Designing an antibody Fv against a helical site on an orphan protein

The target was an orphan protein, or possibly one domain of it. The site lay almost entirely on helices and mixed hydrophobic side chains with polar and acidic ones.

Target sequence: MTTIKDQDHSKNQQLLRNIVLHAVDQANFTIKNLAKRPTVAMLMECENCLTDFMPVVQMIAVDHIEYAPVYDQMATALDAAQIHGEPVLIELN

Starting antibody Fv: VH: QVELVQSGAEVKKPGESLKISCKGSGYQFTFFWIGWVRQAPGKGLEWMGIIHPFYSEIRYSPSFQGQVTISADKSISTAYLQWSSLKASDTAMYYCAREARTLTSVYLYYWGQGTLVTVSS VL: DIALTQPASVSGSPGQSITISCTGTSSDVRGMDDVSWYQQHPGKAPKLMIYEASKRSSGVSNRFSGSKSGNTASLTISGLQAEDEADYYCSSGDRSTQTFVFGGGTKLTVL

Folding the sequences together gives this model.
């Protein structure tokens, strides 16, 4: 029989994963748009999206090290966009 | 606009302590690694080490491990390089640089203006 | 760790092409895919010219190109100009260990 604490832990893990998935999906949407139309507007959208979500993923990774690679990929994508205008997709495993 | 602004030139004597600074602006300081590079007069660039300000994770070059302390204060977006006891051989230009990443590698893209440290009797 | 060896100096005349080599040690070399090239003028901070062995940094003239073969990376500058006179450093950054190394540097003189 699952305890109340066991149910809360599993529910919290699912919530954190869904938050990270949403951040990745939003960032990848803007990255794909940049790839299709490499304009200043699409570049700014990509940069803003990454900048908005990176703090959230960074905080989650404090206690959930399995998300540190996602944060690293987001930082990689931001540098690629800002420095080189290059779209780089993010993967979540 | 990303900027790294370093503290001013220092003239010190052997045995004195020193802490120099690098303030980042125009980006989220806690998102990226920031590091230090030494260049002795007339010599090449030497990577000293790097810190991630959010995680407080530090990596030192083997040549500088135990020789200097790298630190950061994220509340003021500032990285530091610190000596407890300076030697004449510490005379050099010191650059801070913010790491940039690719899928397979890392490089130093944003650089501070440099801090000249002169250590002489 | 990898060590990177560069010639101490190279020279060329305006309009010529020159090549600066950067050779890694045979042990622990990752095929030079991680090599970057920096230009440094006197009294100034280094500037990234080439990353990932052959990709030009944003705003860098197409006169600058990078290549690799075996454990040697090369920076080629075509159509030499006086402003190309500077020190050039190769470097290797290891993403998995968060470590870097620089070559010894090459002084380019434009005669």

All structures and outcomes were computational predictions, and the estimated effects on binding have not been tested experimentally. Numbering runs sequentially along each chain. Antibody residues are marked heavy or light, and unmarked residues belong to the target.

In the starting model, heavy F31, F32 and F54 covered a surface running from T51 to D79. Heavy R98 formed a salt bridge with D79, while heavy R101 and light R95 paired with D72. Tyrosines from both chains gathered around I83 and H84. This design was the first reference, meaning the best design so far, from which each candidate was made and against which it was judged.

The first candidate combined heavy Y109M with light Y51T. The heavy tyrosine had rested on I83, and the light one, a framework residue, had lain against H84 and hydrogen-bonded to E86. The pair was expected to hurt badly. No reliable pose emerged, so the new contacts were unknown, though losing both rings may have left this end of the site unsupported.

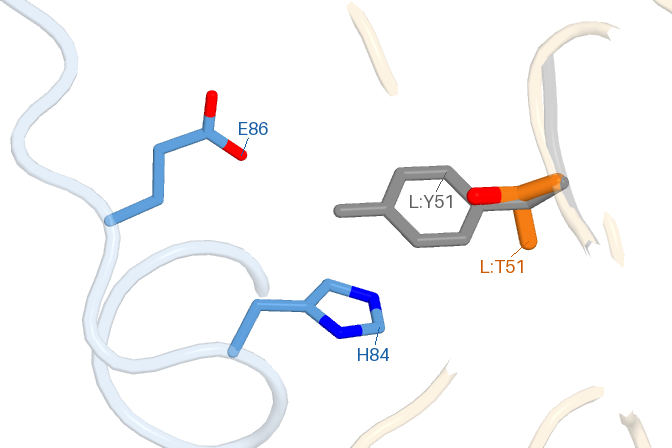
Light Y51T is overlaid on the reference pose near H84 and E86, with the old side chain gray, the new one orange and target residues blue. Each close-up shows one of several predicted models, with close polar atoms joined by dashes; the discussion ignores those that don't recur across predictions.

Next came heavy Y55F, S56G and L103P. Heavy Y55 had only grazed Q58, A61 and Y71, heavy S56 had no lasting contact, and heavy L103 had leaned on V88. Together the changes were expected to help, and this became the reference. Heavy F55 now packed against Q58 and Y71, heavy P103 reached T76 as well as V88, and heavy Q28 met T51. Dropping the hydroxyl may have let the ring settle closer, and proline may have steadied CDR-H3, but no change could be credited alone.

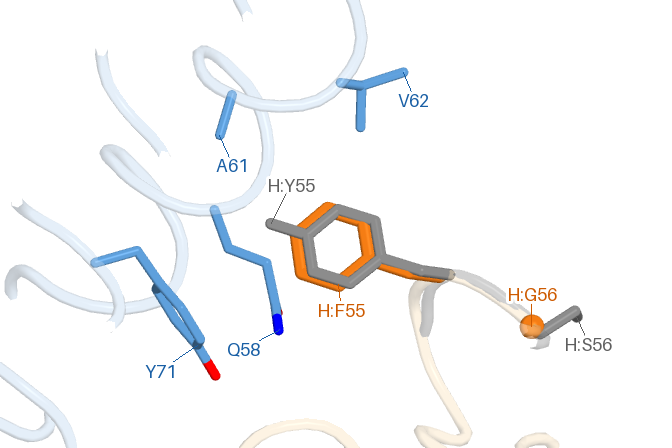
Heavy Y55F and S56G are shown with Q58, A61, V62 and Y71.

Heavy E57Q neutralized a CDR-H2 residue that had made no consistent contact with the target. It was expected to help and was carried forward. The glutamine made no such contact either, so the contacts did not explain the gain. One possibility was weaker long-range repulsion from an acidic target.

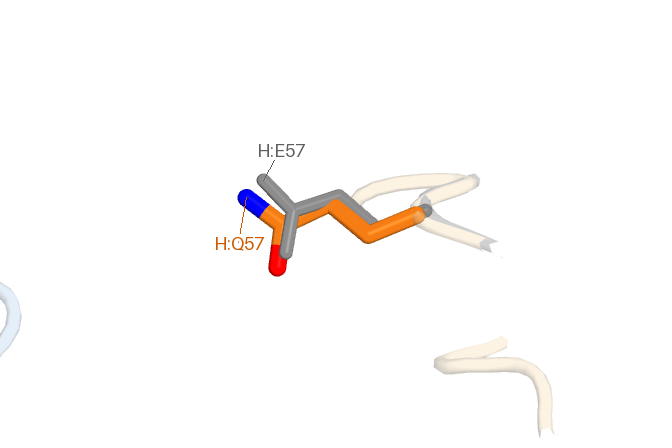
Heavy E57Q is shown with no target residue near enough to draw.

Heavy Y110L was then paired with light S58P. The tyrosine had sat against I83, while the serine had brushed I83 and H84. This combination was expected to hurt considerably and was set aside. The proline settled onto I83 and light Y51 gained a hydrogen bond to H84, but the leucine lost hold of the target, heavy F32 left A75, and heavy A100 left D79. The light-chain gains apparently could not repay the heavy-chain losses.

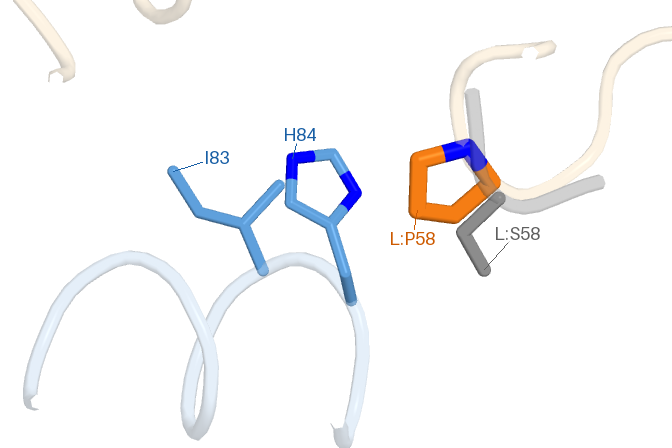
Light S58P is shown beside I83 and H84.

Light S57L and Q98V replaced a serine that had skimmed H84 and a glutamine with no persistent contact. They were expected to help, and both entered the reference. The leucine only grazed I83 and H84, and the valine found no partner. Light Y51 moved its hydrogen bond from E86 to H84, heavy A100 came off D79, and heavy E99 ended up near the like-charged D79. These mixed shifts offered no clear explanation, although a more hydrophobic neighbor may have suited I83.

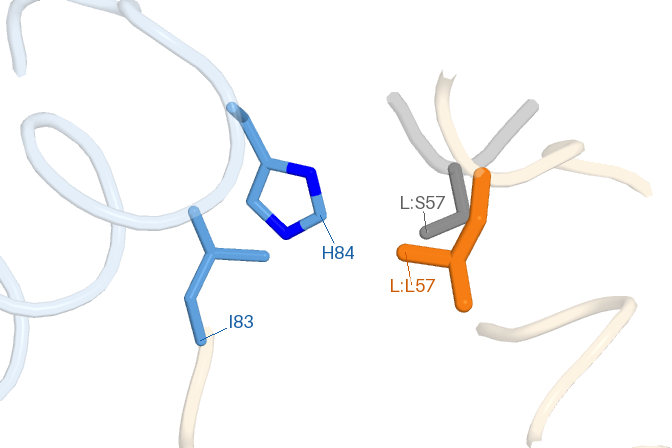
Light S57L is shown next to I83 and H84.

Heavy T30W put a large ring where threonine had hydrogen-bonded to Q58 through the backbone. The change was expected to hurt a great deal. That bond survived and the tryptophan reached P55, but heavy F31 lost L78, heavy F32 lost D79, and heavy F55 lost A61, all contacts present in the reference. The added bulk probably displaced the surrounding phenylalanines, and threonine stayed.

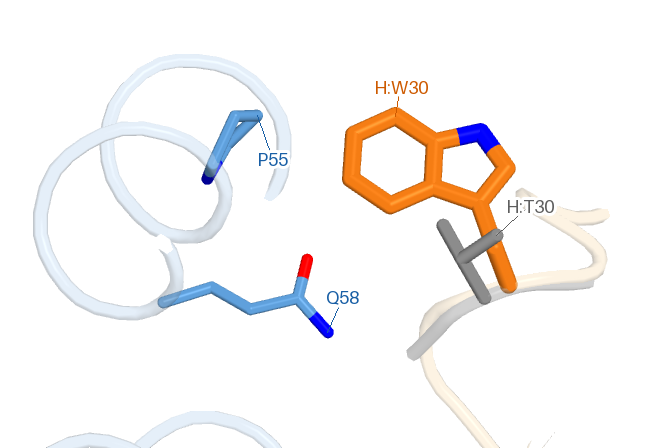
Heavy T30W is shown with P55 and Q58.

Heavy F31E replaced a ring that had spanned T51, M54, P55, Q58 and L78, at a position with a backbone hydrogen bond to Y71. It was expected to hurt severely and was dropped. Glutamate kept the backbone bond and added hydrogen bonds to Q58 and Y71, yet no longer packed against T51 or L78. Heavy F32 gained M54 but lost D79, and heavy F55 slipped off A61 and Y71. New polar bonds seemed a poor trade for putting a charge on a largely hydrophobic patch.

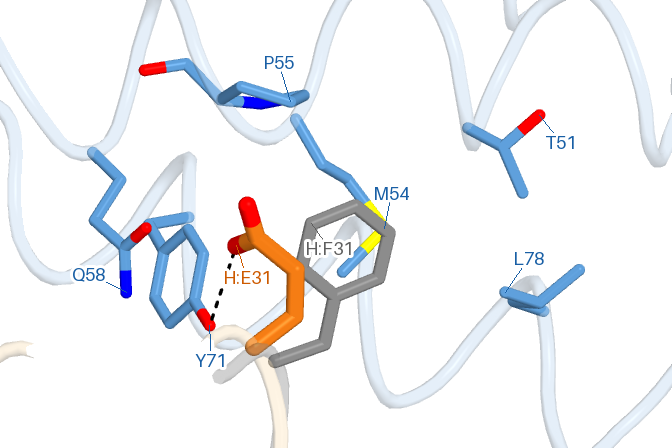
Heavy F31E is shown among T51, M54, P55, Q58, Y71 and L78.

Another candidate carried heavy F55Y and P103R. In the reference, the phenylalanine had covered Q58, A61 and Y71, and the proline had rested on T76. Expected to hurt markedly, the pair was not kept. The tyrosine retained Q58 and hydrogen-bonded to its backbone but gave up A61 and Y71. The arginine lay against V88, and heavy F31 lost L78. The hydroxyl may have drawn the ring out of place, though loss of the proline could also have mattered.

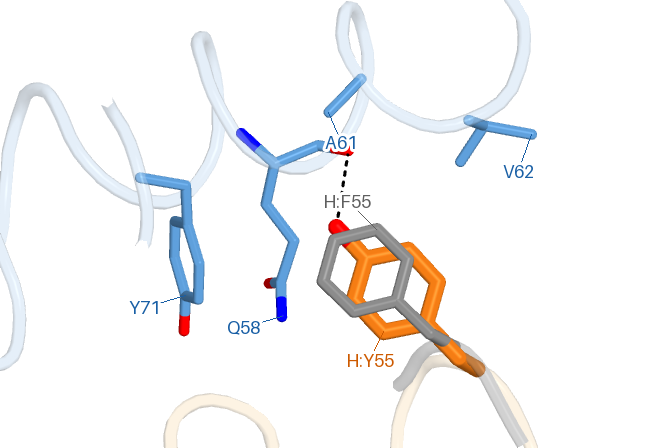
Heavy F55Y is shown with Q58, A61, V62 and Y71.

Heavy F31M substituted a flexible hydrophobic chain for the ring that had touched T51, M54, P55, Q58 and L78. This was expected to hurt greatly, so phenylalanine remained. Methionine packed against M54, P55, Q58 and Y71 but missed T51 and L78. As with glutamate, heavy F32 lost D79 and heavy F55 lost A61 and Y71. Hydrophobicity alone thus appeared insufficient, and the ring's shape probably helped seat its neighbors.

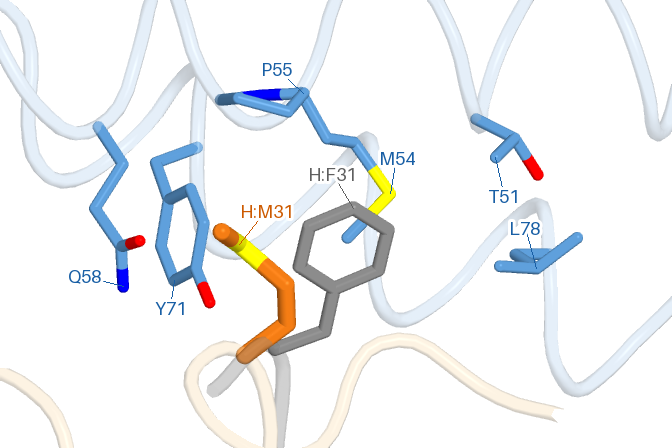
Heavy F31M is shown among T51, M54, P55, Q58, Y71 and L78.

Heavy P103R and T104D placed opposite charges side by side in CDR-H3, where the proline had contacted T76 and the threonine had no regular partner. They were expected to hurt, and the reference stood. The arginine just brushed T76, and the aspartate did not engage the target. Lost packing or loop rigidity could have been responsible, as could an extra carboxylate near an acidic site.

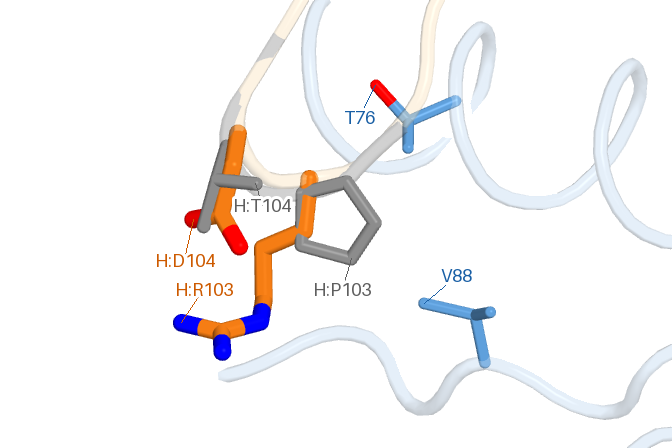
Heavy P103R and T104D are shown with T76 and V88.

Heavy R98Y and Y107L changed the arginine that had paired with D79 and the tyrosine that had hydrogen-bonded to H84. They were expected to hurt severely and were discarded. The antibody could not be placed with confidence. Neither replacement could reproduce the original interaction, which was a plausible cause, but their shares could not be separated.

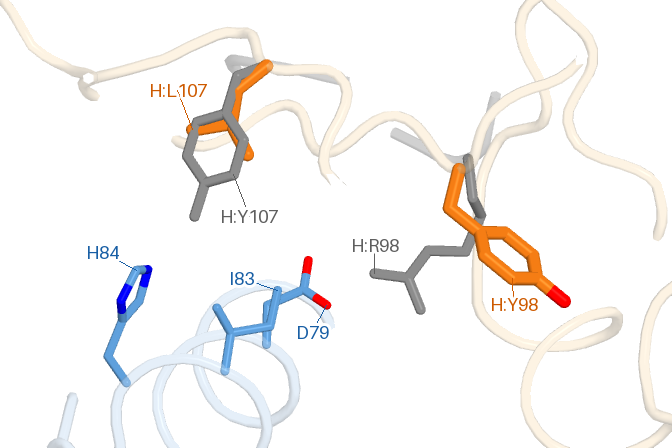
Heavy R98Y and Y107L are overlaid on the reference pose with D79, I83 and H84.

Heavy F54L, Y107F and Y109L came together. Heavy F54 had lain across Q58, M59 and V62, heavy Y107 had bonded to H84, and heavy Y109 had rested on I83. The set was expected to hurt badly and was not adopted. There was no trustworthy pose to inspect, but removing two rings and a hydroxyl may have loosened both ends of the interface.

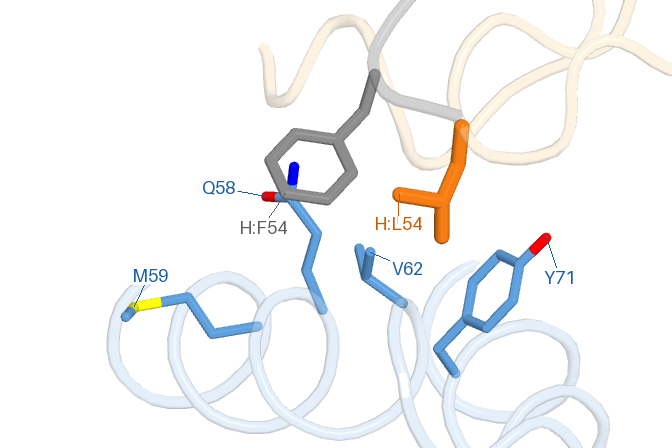
Heavy F54L is shown with Q58, M59, V62 and Y71.

Heavy F55V was combined with light R95F. The old ring had covered Q58, A61 and Y71, and the arginine had made a salt bridge to D72 and a hydrogen bond to T76. These changes were expected to hurt substantially, leaving the reference in place. Valine only skimmed V62, and light F95 held no stable contact. Heavy F31 lost L78, heavy E99 moved away from D79, and heavy R101 lost its own bridge to D72. Depriving D72 of both arginines probably compounded the lost packing.

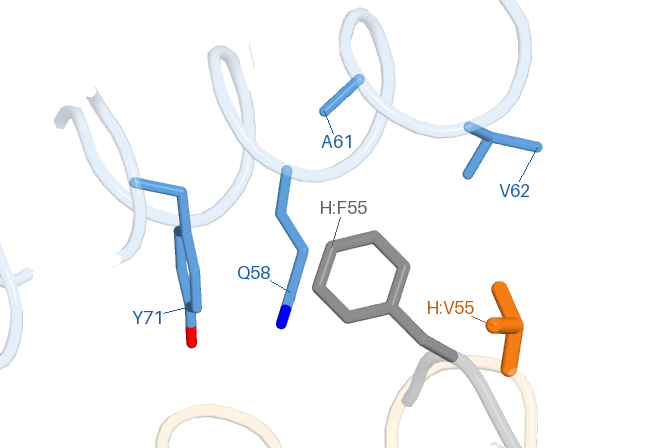
Heavy F55V is shown with Q58, A61, V62 and Y71.

Heavy E99H replaced the glutamate that had sat close to the negatively charged D79. It was expected to hurt sharply and was rejected. Histidine made only glancing contact with D79, and since an apparent repulsion was gone, the contacts did not account for the result. The glutamate may have supported the shape of CDR-H3 from within the antibody.

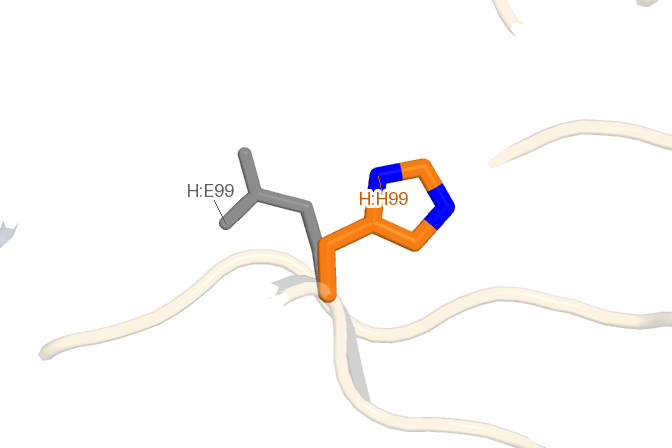
Heavy E99H is shown with no target residue close enough to draw.

Heavy F55I and E99M exchanged both the ring on Q58, A61 and Y71 and the glutamate near D79 for nonaromatic hydrophobic side chains. The pair was expected to hurt greatly and was left behind. Isoleucine merely grazed Y71, as methionine did D79. This fitted a need for the ring's reach and a structural role for the glutamate, without isolating either.

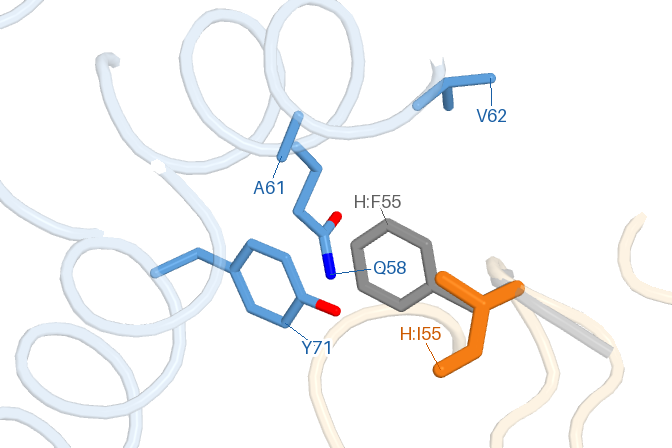
Heavy F55I is shown with Q58, A61, V62 and Y71.

The best design overall carried heavy Y55F, S56G, E57Q and L103P with light S57L and Q98V. Its interface was modeled with confidence, and it was predicted to be a far better binder than the starting Fv.

Final sequence: VH: QVELVQSGAEVKKPGESLKISCKGSGYQFTFFWIGWVRQAPGKGLEWMGIIHPFFGQIRYSPSFQGQVTISADKSISTAYLQWSSLKASDTAMYYCAREARTPTSVYLYYWGQGTLVTVSS VL: DIALTQPASVSGSPGQSITISCTGTSSDVRGMDDVSWYQQHPGKAPKLMIYEASKRLSGVSNRFSGSKSGNTASLTISGLQAEDEADYYCSSGDRSTVTFVFGGGTKLTVL

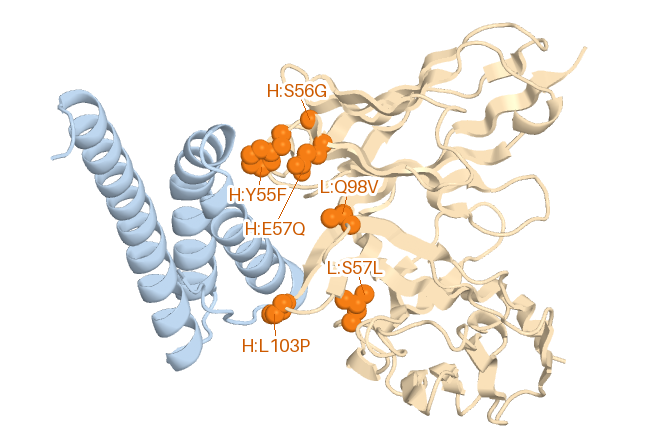
The whole final complex is shown with the target pale blue, the antibody pale orange and side chains that differ from the start as orange spheres.

The predictions favored aromatic packing on either side of a set of salt bridges. On one side that meant phenylalanines at heavy 31, 32, 54 and 55, with the cleanest evidence at heavy 31, and a small residue at heavy 30. In the middle it meant arginines at heavy 98, heavy 101 and light 95 to meet D79 and D72, with proline at heavy 103 against T76. On the other side it meant tyrosines at heavy 107, 109 and 110 and light 51 around I83 and H84, although these were only changed in combinations.

The models also preferred glutamine to glutamate at heavy 57, yet favored keeping glutamate at heavy 99 despite its acidic neighbor. They argued against bulk at heavy 30, against trading interface rings for aliphatic or charged side chains, and against removing the salt-bridging arginines. The predicted gains came from lightly engaged or peripheral positions, with the main contact residues left in place.